# Designing a minibinder against GTP cyclohydrolase I

The surface covered on GTP cyclohydrolase I from Streptomyces lavendulae consists of an exposed β-strand edge, a largely hydrophobic patch running onto a neighboring helix, and a rim of loops and charged side chains. The 64-residue minibinder starts with its second strand paired along that edge and its helix lying across the patch. All structures and binding outcomes here are computed predictions, and none comes from an experiment.

Target sequence: MNRDGLSGLPTAMSRPTAISDHVAGDGELMIELAIPVRCLCAAHHQPYSGHAHIGYLPDNGRIAAPCHMSELVERLCRTPRTQQSLTRKLADTIADFLRPAGAGVLVRAEHSCMNGHGPIVITQTWWGSLSGMAPARRELLRLAHGPWHAMDMNLADGLGEAPGRPGEGRGAG

Starting binder: EEEEEEEEEEKIEKLTELGYKIAKLFLKELGKEDYEIIIDVREEYDKENGKPVSIRVRAVKKKN

Each mutant is built on the template, meaning the best design so far, and compared with it. Replacements are always in the binder and arrive in groups, so the role of any single one is an inference.

## Leu15 to Phe, Arg42 to Leu, Ser54 to Ile, Ala59 to Ile

The predicted effect is strongly negative. In the template, Leu15 rests on target Ala34, Arg42 on target Pro66, and Ala59 pairs its backbone with target Leu29, while Ser54 only grazes the target strand. The mutant cannot be placed reliably, so its contacts are unknown. Extra bulk at positions 15, 54 and 59 may crowd the paired strands.

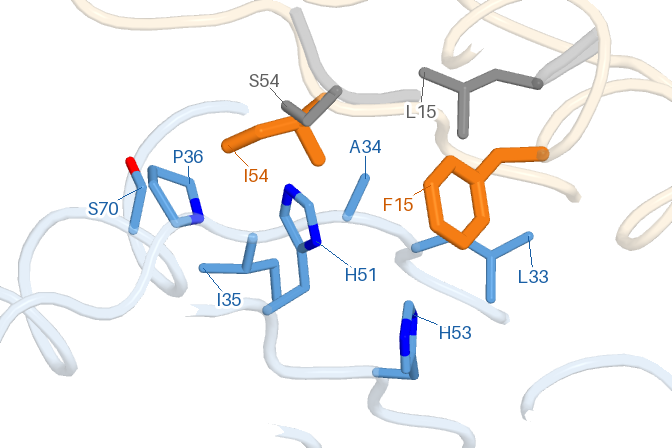
Leu15 to Phe and Ser54 to Ile near target Leu33, Ala34 and Ile35, with old side chains gray, new ones orange and target residues blue. In every panel, a dashed line is a polar contact in that particular model; the description keeps to bonds found in a majority of the models.

## Lys11 to Arg, Phe26 to Met, Ile55 to Val

These replacements are predicted to be tolerated, without displacing the template. Phe26 sits among target Leu29, Trp126, Leu130, Met133 and Ala136. Flexible, hydrophobic methionine fills much the same pocket, exchanging target Leu130 for Ile31. Val55 keeps the backbone hydrogen bond to target Leu33 but gives up the packing, and neither side chain at position 11 makes a lasting contact.

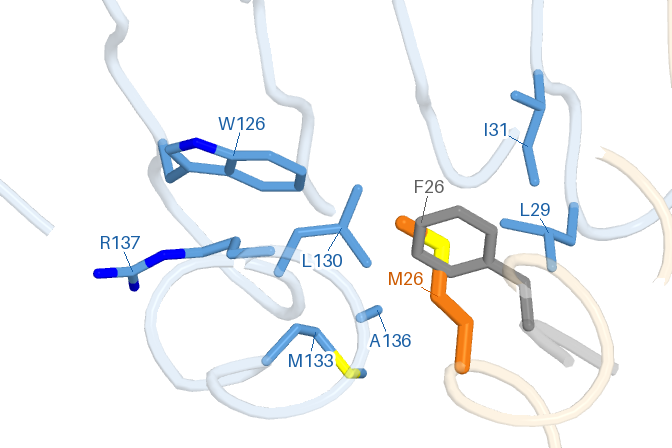
Phe26 to Met among target Leu29, Ile31, Trp126 and Met133.

## Ser54 to Tyr, Arg56 to Tyr, Val60 to Gly

The modelled interface deteriorates sharply. Arg56 forms a salt bridge with target Glu32 and hydrogen bonds to the backbone of target Ala64 and Ala65, whereas Tyr56 offers only packing. Tyr54 reaches target Glu32, Ile35 and Pro66, and Gly60 makes little contact. The binder shifts and its Leu15 leaves target Ala34, suggesting that the new rings fit only at the expense of the original seating.

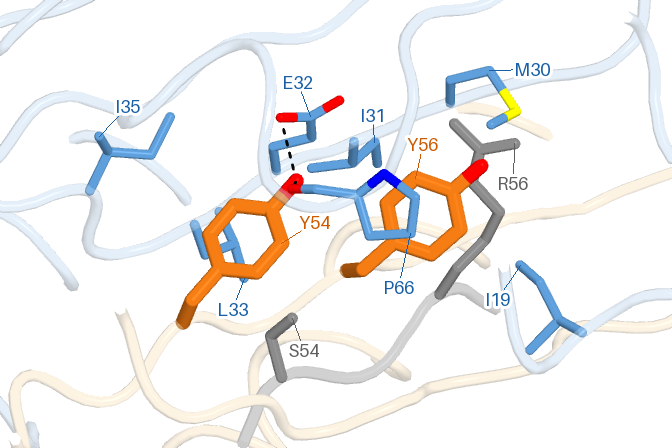
Arg56 to Tyr and Ser54 to Tyr beside target Met30, Glu32, Ile35 and Pro66.

## Glu8 to Ala, Tyr45 to Asp, Pro52 to Glu

This mutant is predicted to improve binding and becomes the template, carrying all three replacements forward. Glu52 retains proline's packing against target Pro36 and adds a salt bridge to target Arg38. Positions 8 and 45 have no stable target contact before or after, so the charge pair is the likeliest explanation, though it is not tested alone. Elsewhere, binder Ser54 settles onto target Ala34 and binder Arg42 leaves target Pro66.

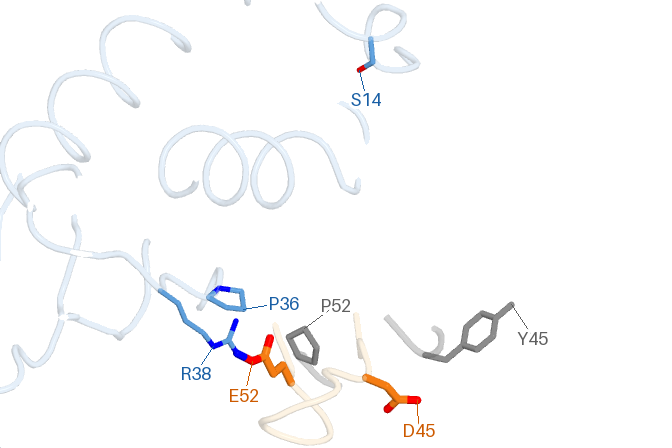
Pro52 to Glu and Tyr45 to Asp with target Ser14, Pro36 and Arg38.

## Lys11 to Ile, Gly19 to Leu, Ala23 to Glu, Ala59 to Val

The combination is predicted to be very damaging, and no dependable pose emerges. Lys11 only brushes target His51, while the small Gly19, Ala23 and Ala59 face the hydrophobic row of target Leu29, Ile31 and Leu33. Larger side chains plausibly hold the binder away from this row, and Glu23 would also bring a charge into nonpolar surroundings.

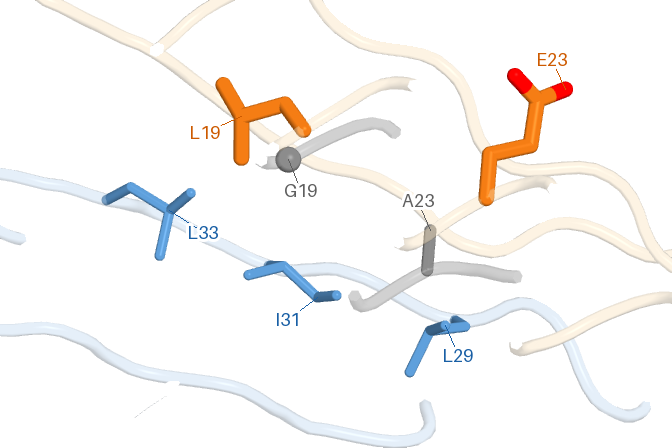
Ala23 to Glu and Gly19 to Leu, laid onto the template's pose beside target Leu29, Ile31 and Leu33.

## Lys21 to Arg, Ile22 to Thr, Ala59 to Pro

The mutant comes out far behind in the prediction, with a shifted pose. Arg21 preserves the salt bridge to target Glu139, though it lies near the positive target Arg142. Smaller, polar Thr22 only skims target Leu140, where isoleucine packs. Pro59 still touches target Leu29 but loses the backbone hydrogen bond, as expected of a residue with no amide hydrogen to donate.

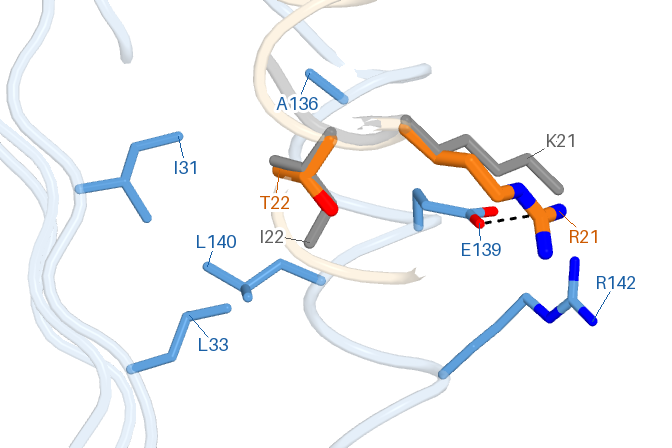
Ile22 to Thr and Lys21 to Arg near target Glu139, Leu140 and Arg142.

## Ile22 to Tyr, Leu25 to Lys, Ser54 to Phe

These changes are predicted to impair binding severely. The template sets Ile22 against target Leu140, Leu25 against target Ala136 and Glu139, and Ser54 against target Ala34. The mutant has no trustworthy placement to compare. The aromatic rings may be too large for their sites, and lysine may weaken the helix's hydrophobic face despite the nearby acid.

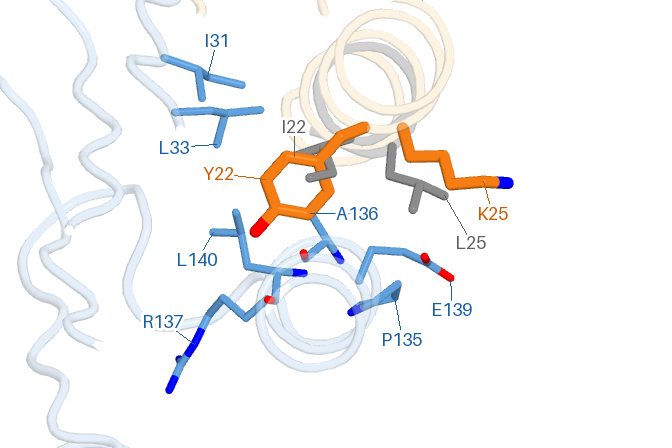
Ile22 to Tyr and Leu25 to Lys, laid onto the template's pose near target Ala136, Glu139 and Leu140.

## Ile22 to Val, Leu27 to Phe, Glu52 to Lys

The predicted effect is large and negative, leaving the binder's position uncertain. Lys52 puts a positive charge where glutamate pairs with target Arg38, probably turning attraction into repulsion. Valine would also shorten the reach of position 22 toward target Leu140, and phenylalanine adds bulk where Leu27 meets target Leu29.

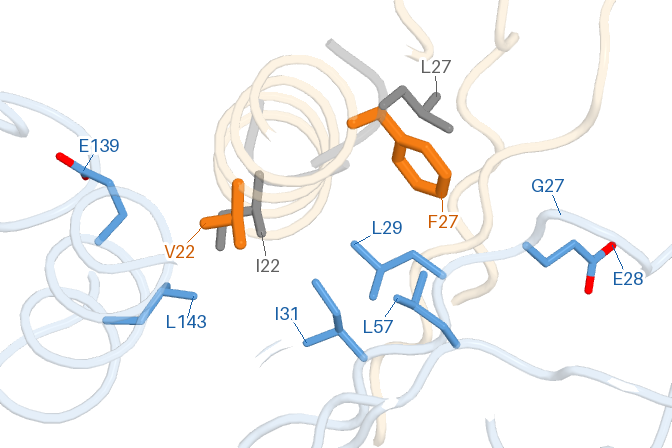
Ile22 to Val and Leu27 to Phe with target Leu29, Ile31 and Leu143.

## Phe26 to Val, Asn49 to Met, Val53 to Ala, Arg56 to Lys

The modelled interface deteriorates greatly. The binder adopts another pose, in which none of the new residues holds a target contact. Gone are the pocket packing of Phe26, the polar network of Arg56 and the contact of Asn49 with target Arg38; Val53 has little to lose. Valine is probably too short for the pocket, and lysine cannot reproduce arginine's broad hydrogen-bonding group.

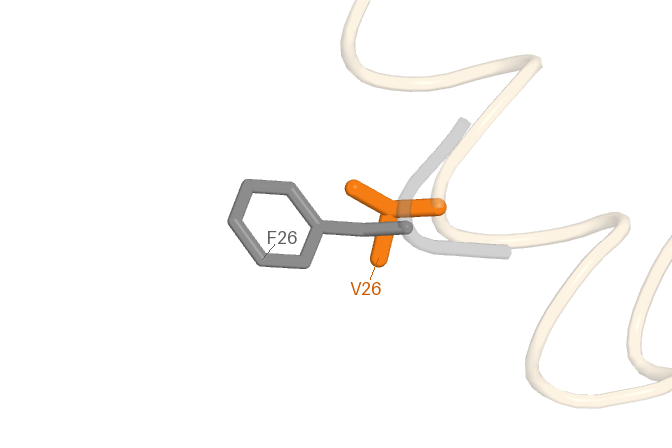
Phe26 to Val, with the old binder laid onto the new pose and no target residue close enough to draw.

## Gly19 to Val, Leu30 to Ile, Asp46 to Gln, Val57 to Arg

In the prediction this mutant falls far behind, docking differently with all four positions disengaged. In the template, Val57 pairs with and packs against target Ile31, Leu30 covers target Leu57 and Met133, and Gly19 and Asp46 make only glancing contact. A long, charged arginine in the hydrophobic middle of the interface is a plausible cause, as is added bulk at position 19.

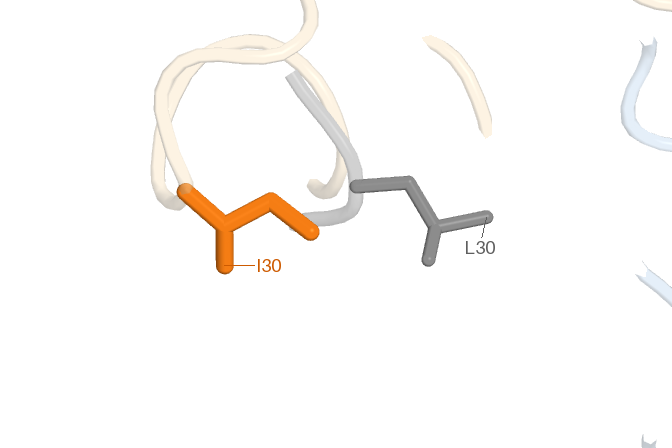
Leu30 to Ile, with the old binder superimposed on the new pose and no target residue within drawing range.

## Glu6 to Lys, Val41 to Pro, Arg42 to Leu, Glu44 to Lys

The modelled interface improves, and all four replacements enter the template. Lys44 forms a salt bridge with target Glu74, where glutamate has no steady partner. Leu42 trades arginine's contacts with target Cys67 and Ser70 for nonpolar packing against target Pro66. Either could contribute, while positions 6 and 41 stay off the target. Binder Lys11 gains a hydrogen bond to target His51, and binder Arg56 picks up target Pro66 but loses its salt bridge to target Glu32.

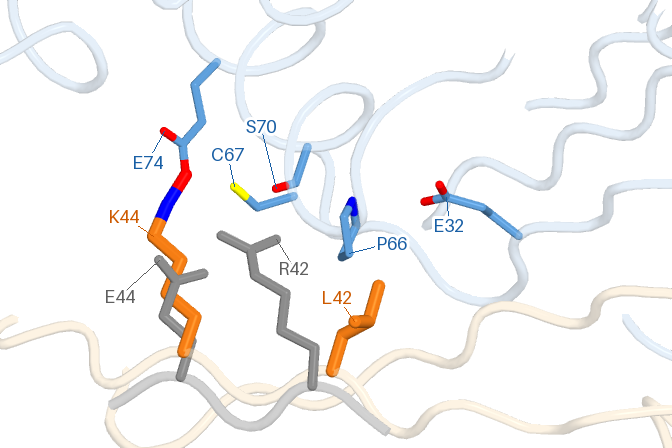
Arg42 to Leu and Glu44 to Lys near target Pro66, Cys67, Ser70 and Glu74.

## Leu18 to Met, Lys21 to Asn, Ile22 to Met, Val53 to Ser

Here the predicted effect is negative. Short, neutral Asn21 loses the salt bridge to target Glu139. Met22 stays on target Leu140 but exchanges target Leu33 for Ile31 and Leu143, while positions 18 and 53 keep their partners. Binder Arg56 regains its salt bridge, yet binder Lys11, Leu42 and Asp46 lose their links to target His51, Pro66 and Arg38 respectively, so the cost may be spread across the interface.

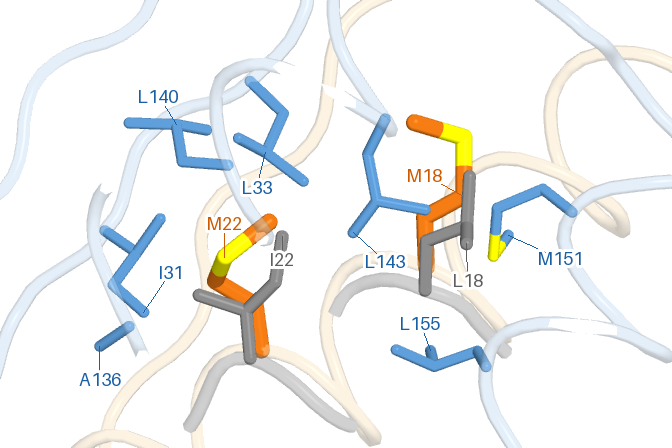
Ile22 to Met and Leu18 to Met among target Ile31, Leu33, Leu140 and Leu143.

## Leu18 to Ile, Lys32 to Asp, Arg56 to His, Val60 to Lys

This set is predicted to be highly damaging. His56 hydrogen-bonds to target Glu32 but loses arginine's hold on target Met30 and the backbone of target Ala64, probably for lack of reach. Asp32 reverses a charge and forfeits the salt bridge with target Glu28. Ile18 remains on target Leu143, and position 60 moves from target Asp26 to Glu28.

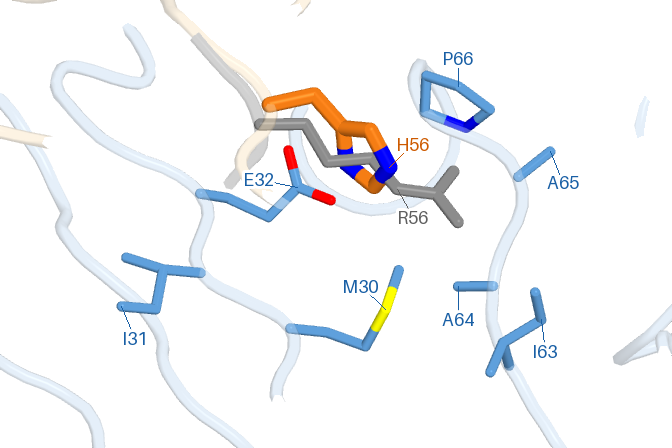
Arg56 to His beside target Met30, Glu32, Ala64 and Pro66.

## Lys21 to Gln, Glu29 to Thr, Val57 to Phe

Binding is predicted to be heavily impaired, and the model settles on no credible arrangement. Phenylalanine may overfill the space where Val57 meets target Ile31. Gln21 also removes the charge that pairs with target Glu139, and threonine is shorter than Glu29, which lies across target Met133 and Pro135.

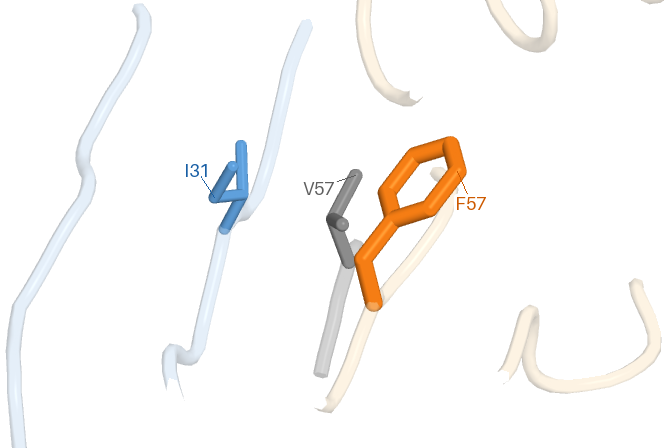
Val57 to Phe beside target Ile31.

## Leu18 to Ser, Lys44 to Asn, Ser54 to Thr

The mutant comes out behind in the prediction. Asn44 drops the salt bridge to target Glu74, and binder Asp46 and Glu52 lose theirs to target Arg38. Ser18 still touches target Leu143, while Thr54 adds packing against target Ile35 and a hydrogen bond to the backbone of target Ala34. The lost charge pairs appear to outweigh these and other gains.

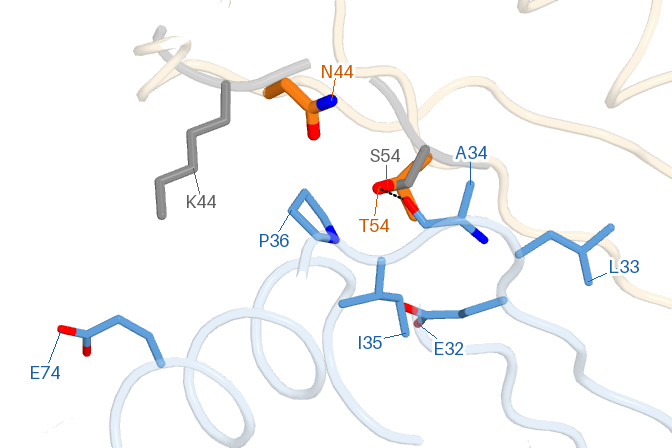
Ser54 to Thr and Lys44 to Asn with target Ala34, Ile35 and Glu74.

## Leu15 to Glu, Phe26 to Leu, Leu30 to Glu, Glu52 to Trp

The modelled interface deteriorates drastically, and the binder moves to another surface. Glu15 and Glu30 abandon leucine's nonpolar contacts to pair with target Arg137 and Arg108. Leu26 is out of the pocket, and Trp52 leaves target Pro36 and Arg38. Charging the hydrophobic face of the helix probably disfavors the original site, and the new salt bridges do not compensate.

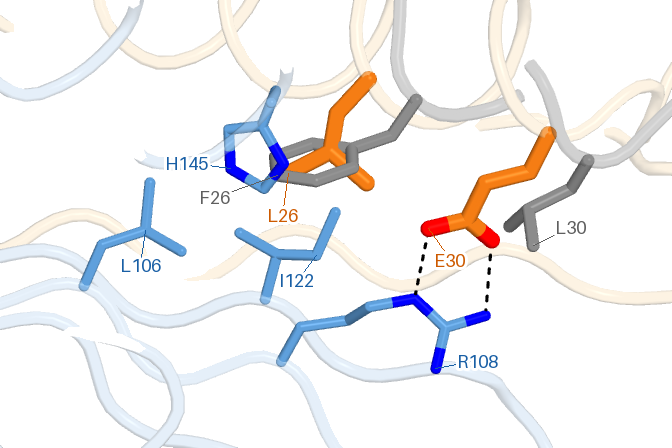
Phe26 to Leu and Leu30 to Glu near target Arg108 and His145, with the old binder laid onto the new pose.

## Leu15 to Met, Asn49 to Lys, Arg56 to Ala

A strongly negative effect is predicted. Alanine strips away the packing of Arg56 against target Met30, Glu32 and Pro66, along with its hydrogen bond to target Ala64. That loss seems the main cause, although Met15 also leaves target Ala34 for Trp148 and Met151. Lys49 remains against target Arg38, now placing a like charge beside it.

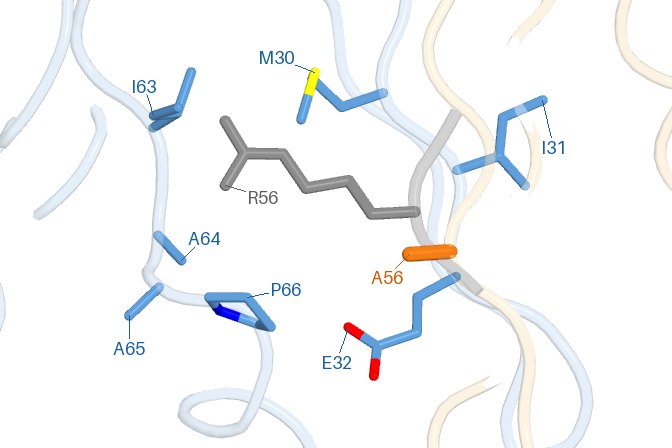
Arg56 to Ala with target Met30, Glu32, Ala64 and Pro66.

## Lys21 to Arg, Phe26 to Met, Lys32 to Met

The prediction is essentially unchanged, and the template is retained. Met26 again keeps the pocket contacts apart from target Leu130, and Arg21 maintains the salt bridge to target Glu139. Met32 loses the salt bridge to target Glu28, which suggests that this pair is dispensable.

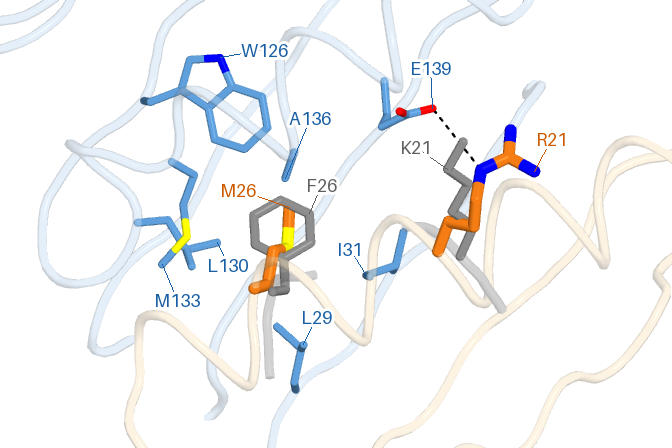
Phe26 to Met and Lys21 to Arg near target Trp126, Met133 and Glu139.

## Lys14 to Gln, Leu18 to Ala, Ile55 to Val

All three replacements are predicted to be tolerated together, but none is carried forward. Position 14 has no persistent target contact either way, and even alanine at position 18 touches target Leu143. Val55 again sheds packing against target Leu33 while keeping the backbone hydrogen bond, so isoleucine's extra carbon seems to matter little.

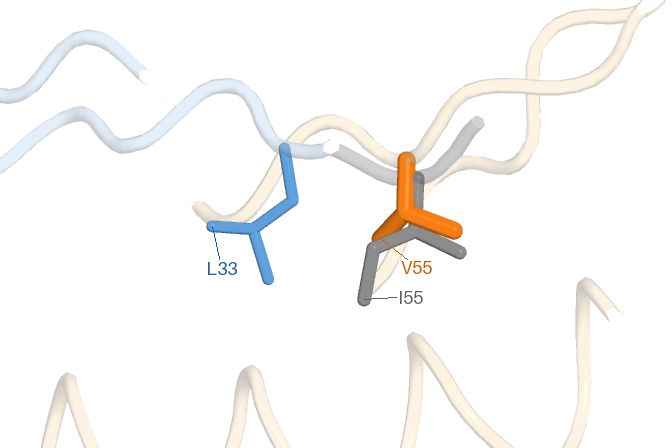
Ile55 to Val beside target Leu33.

## What this target wants from a binder

The best design combines Glu8 to Ala, Tyr45 to Asp and Pro52 to Glu with Glu6 to Lys, Val41 to Pro, Arg42 to Leu and Glu44 to Lys. It comes out far ahead of the start in the prediction, with a confidently modelled interface.

Final binder: EEEEEKEAEEKIEKLTELGYKIAKLFLKELGKEDYEIIIDPLEKDDKENGKEVSIRVRAVKKKN

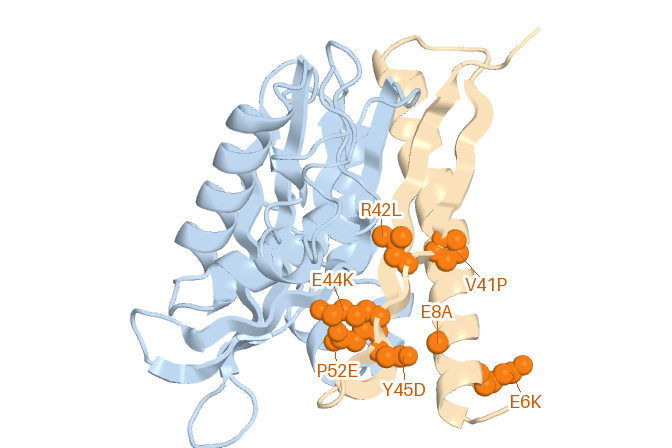
The whole final complex, with the target pale blue, the binder pale orange and side chains that differ from the start as orange spheres.

The predictions favor an intact strand pairing, with binder positions 55, 57 and 59 hydrogen-bonded to target Leu33, Ile31 and Leu29. Compact hydrophobic residues suit it: isoleucine or valine at 55, valine at 57 and alanine at 59. Arginine is preferred at binder position 56, where it reaches the backbone of target Ala64; every mutant replacing it falls far behind, though always alongside other changes.

On the binder helix, the predictions favor phenylalanine or methionine at 26 for the pocket by target Trp126, isoleucine at 22 against target Leu140, and leucines at 15, 25 and 30. Position 18 is less demanding and accepts alanine. Around the rim, where the gains appear to arise, they favor complementary charges: binder Glu52 and Asp46 for target Arg38, binder Lys44 for target Glu74, and lysine or arginine at 21 for target Glu139. Binder Leu42 adds nonpolar contact with target Pro66.

The features to avoid, as inferred from these grouped replacements, are added bulk at binder positions 19, 23, 54, 57 and 59, proline in the paired stretch of strand, new charges on the hydrophobic face, and removal of the charges facing target Arg38, Glu74 and Glu139.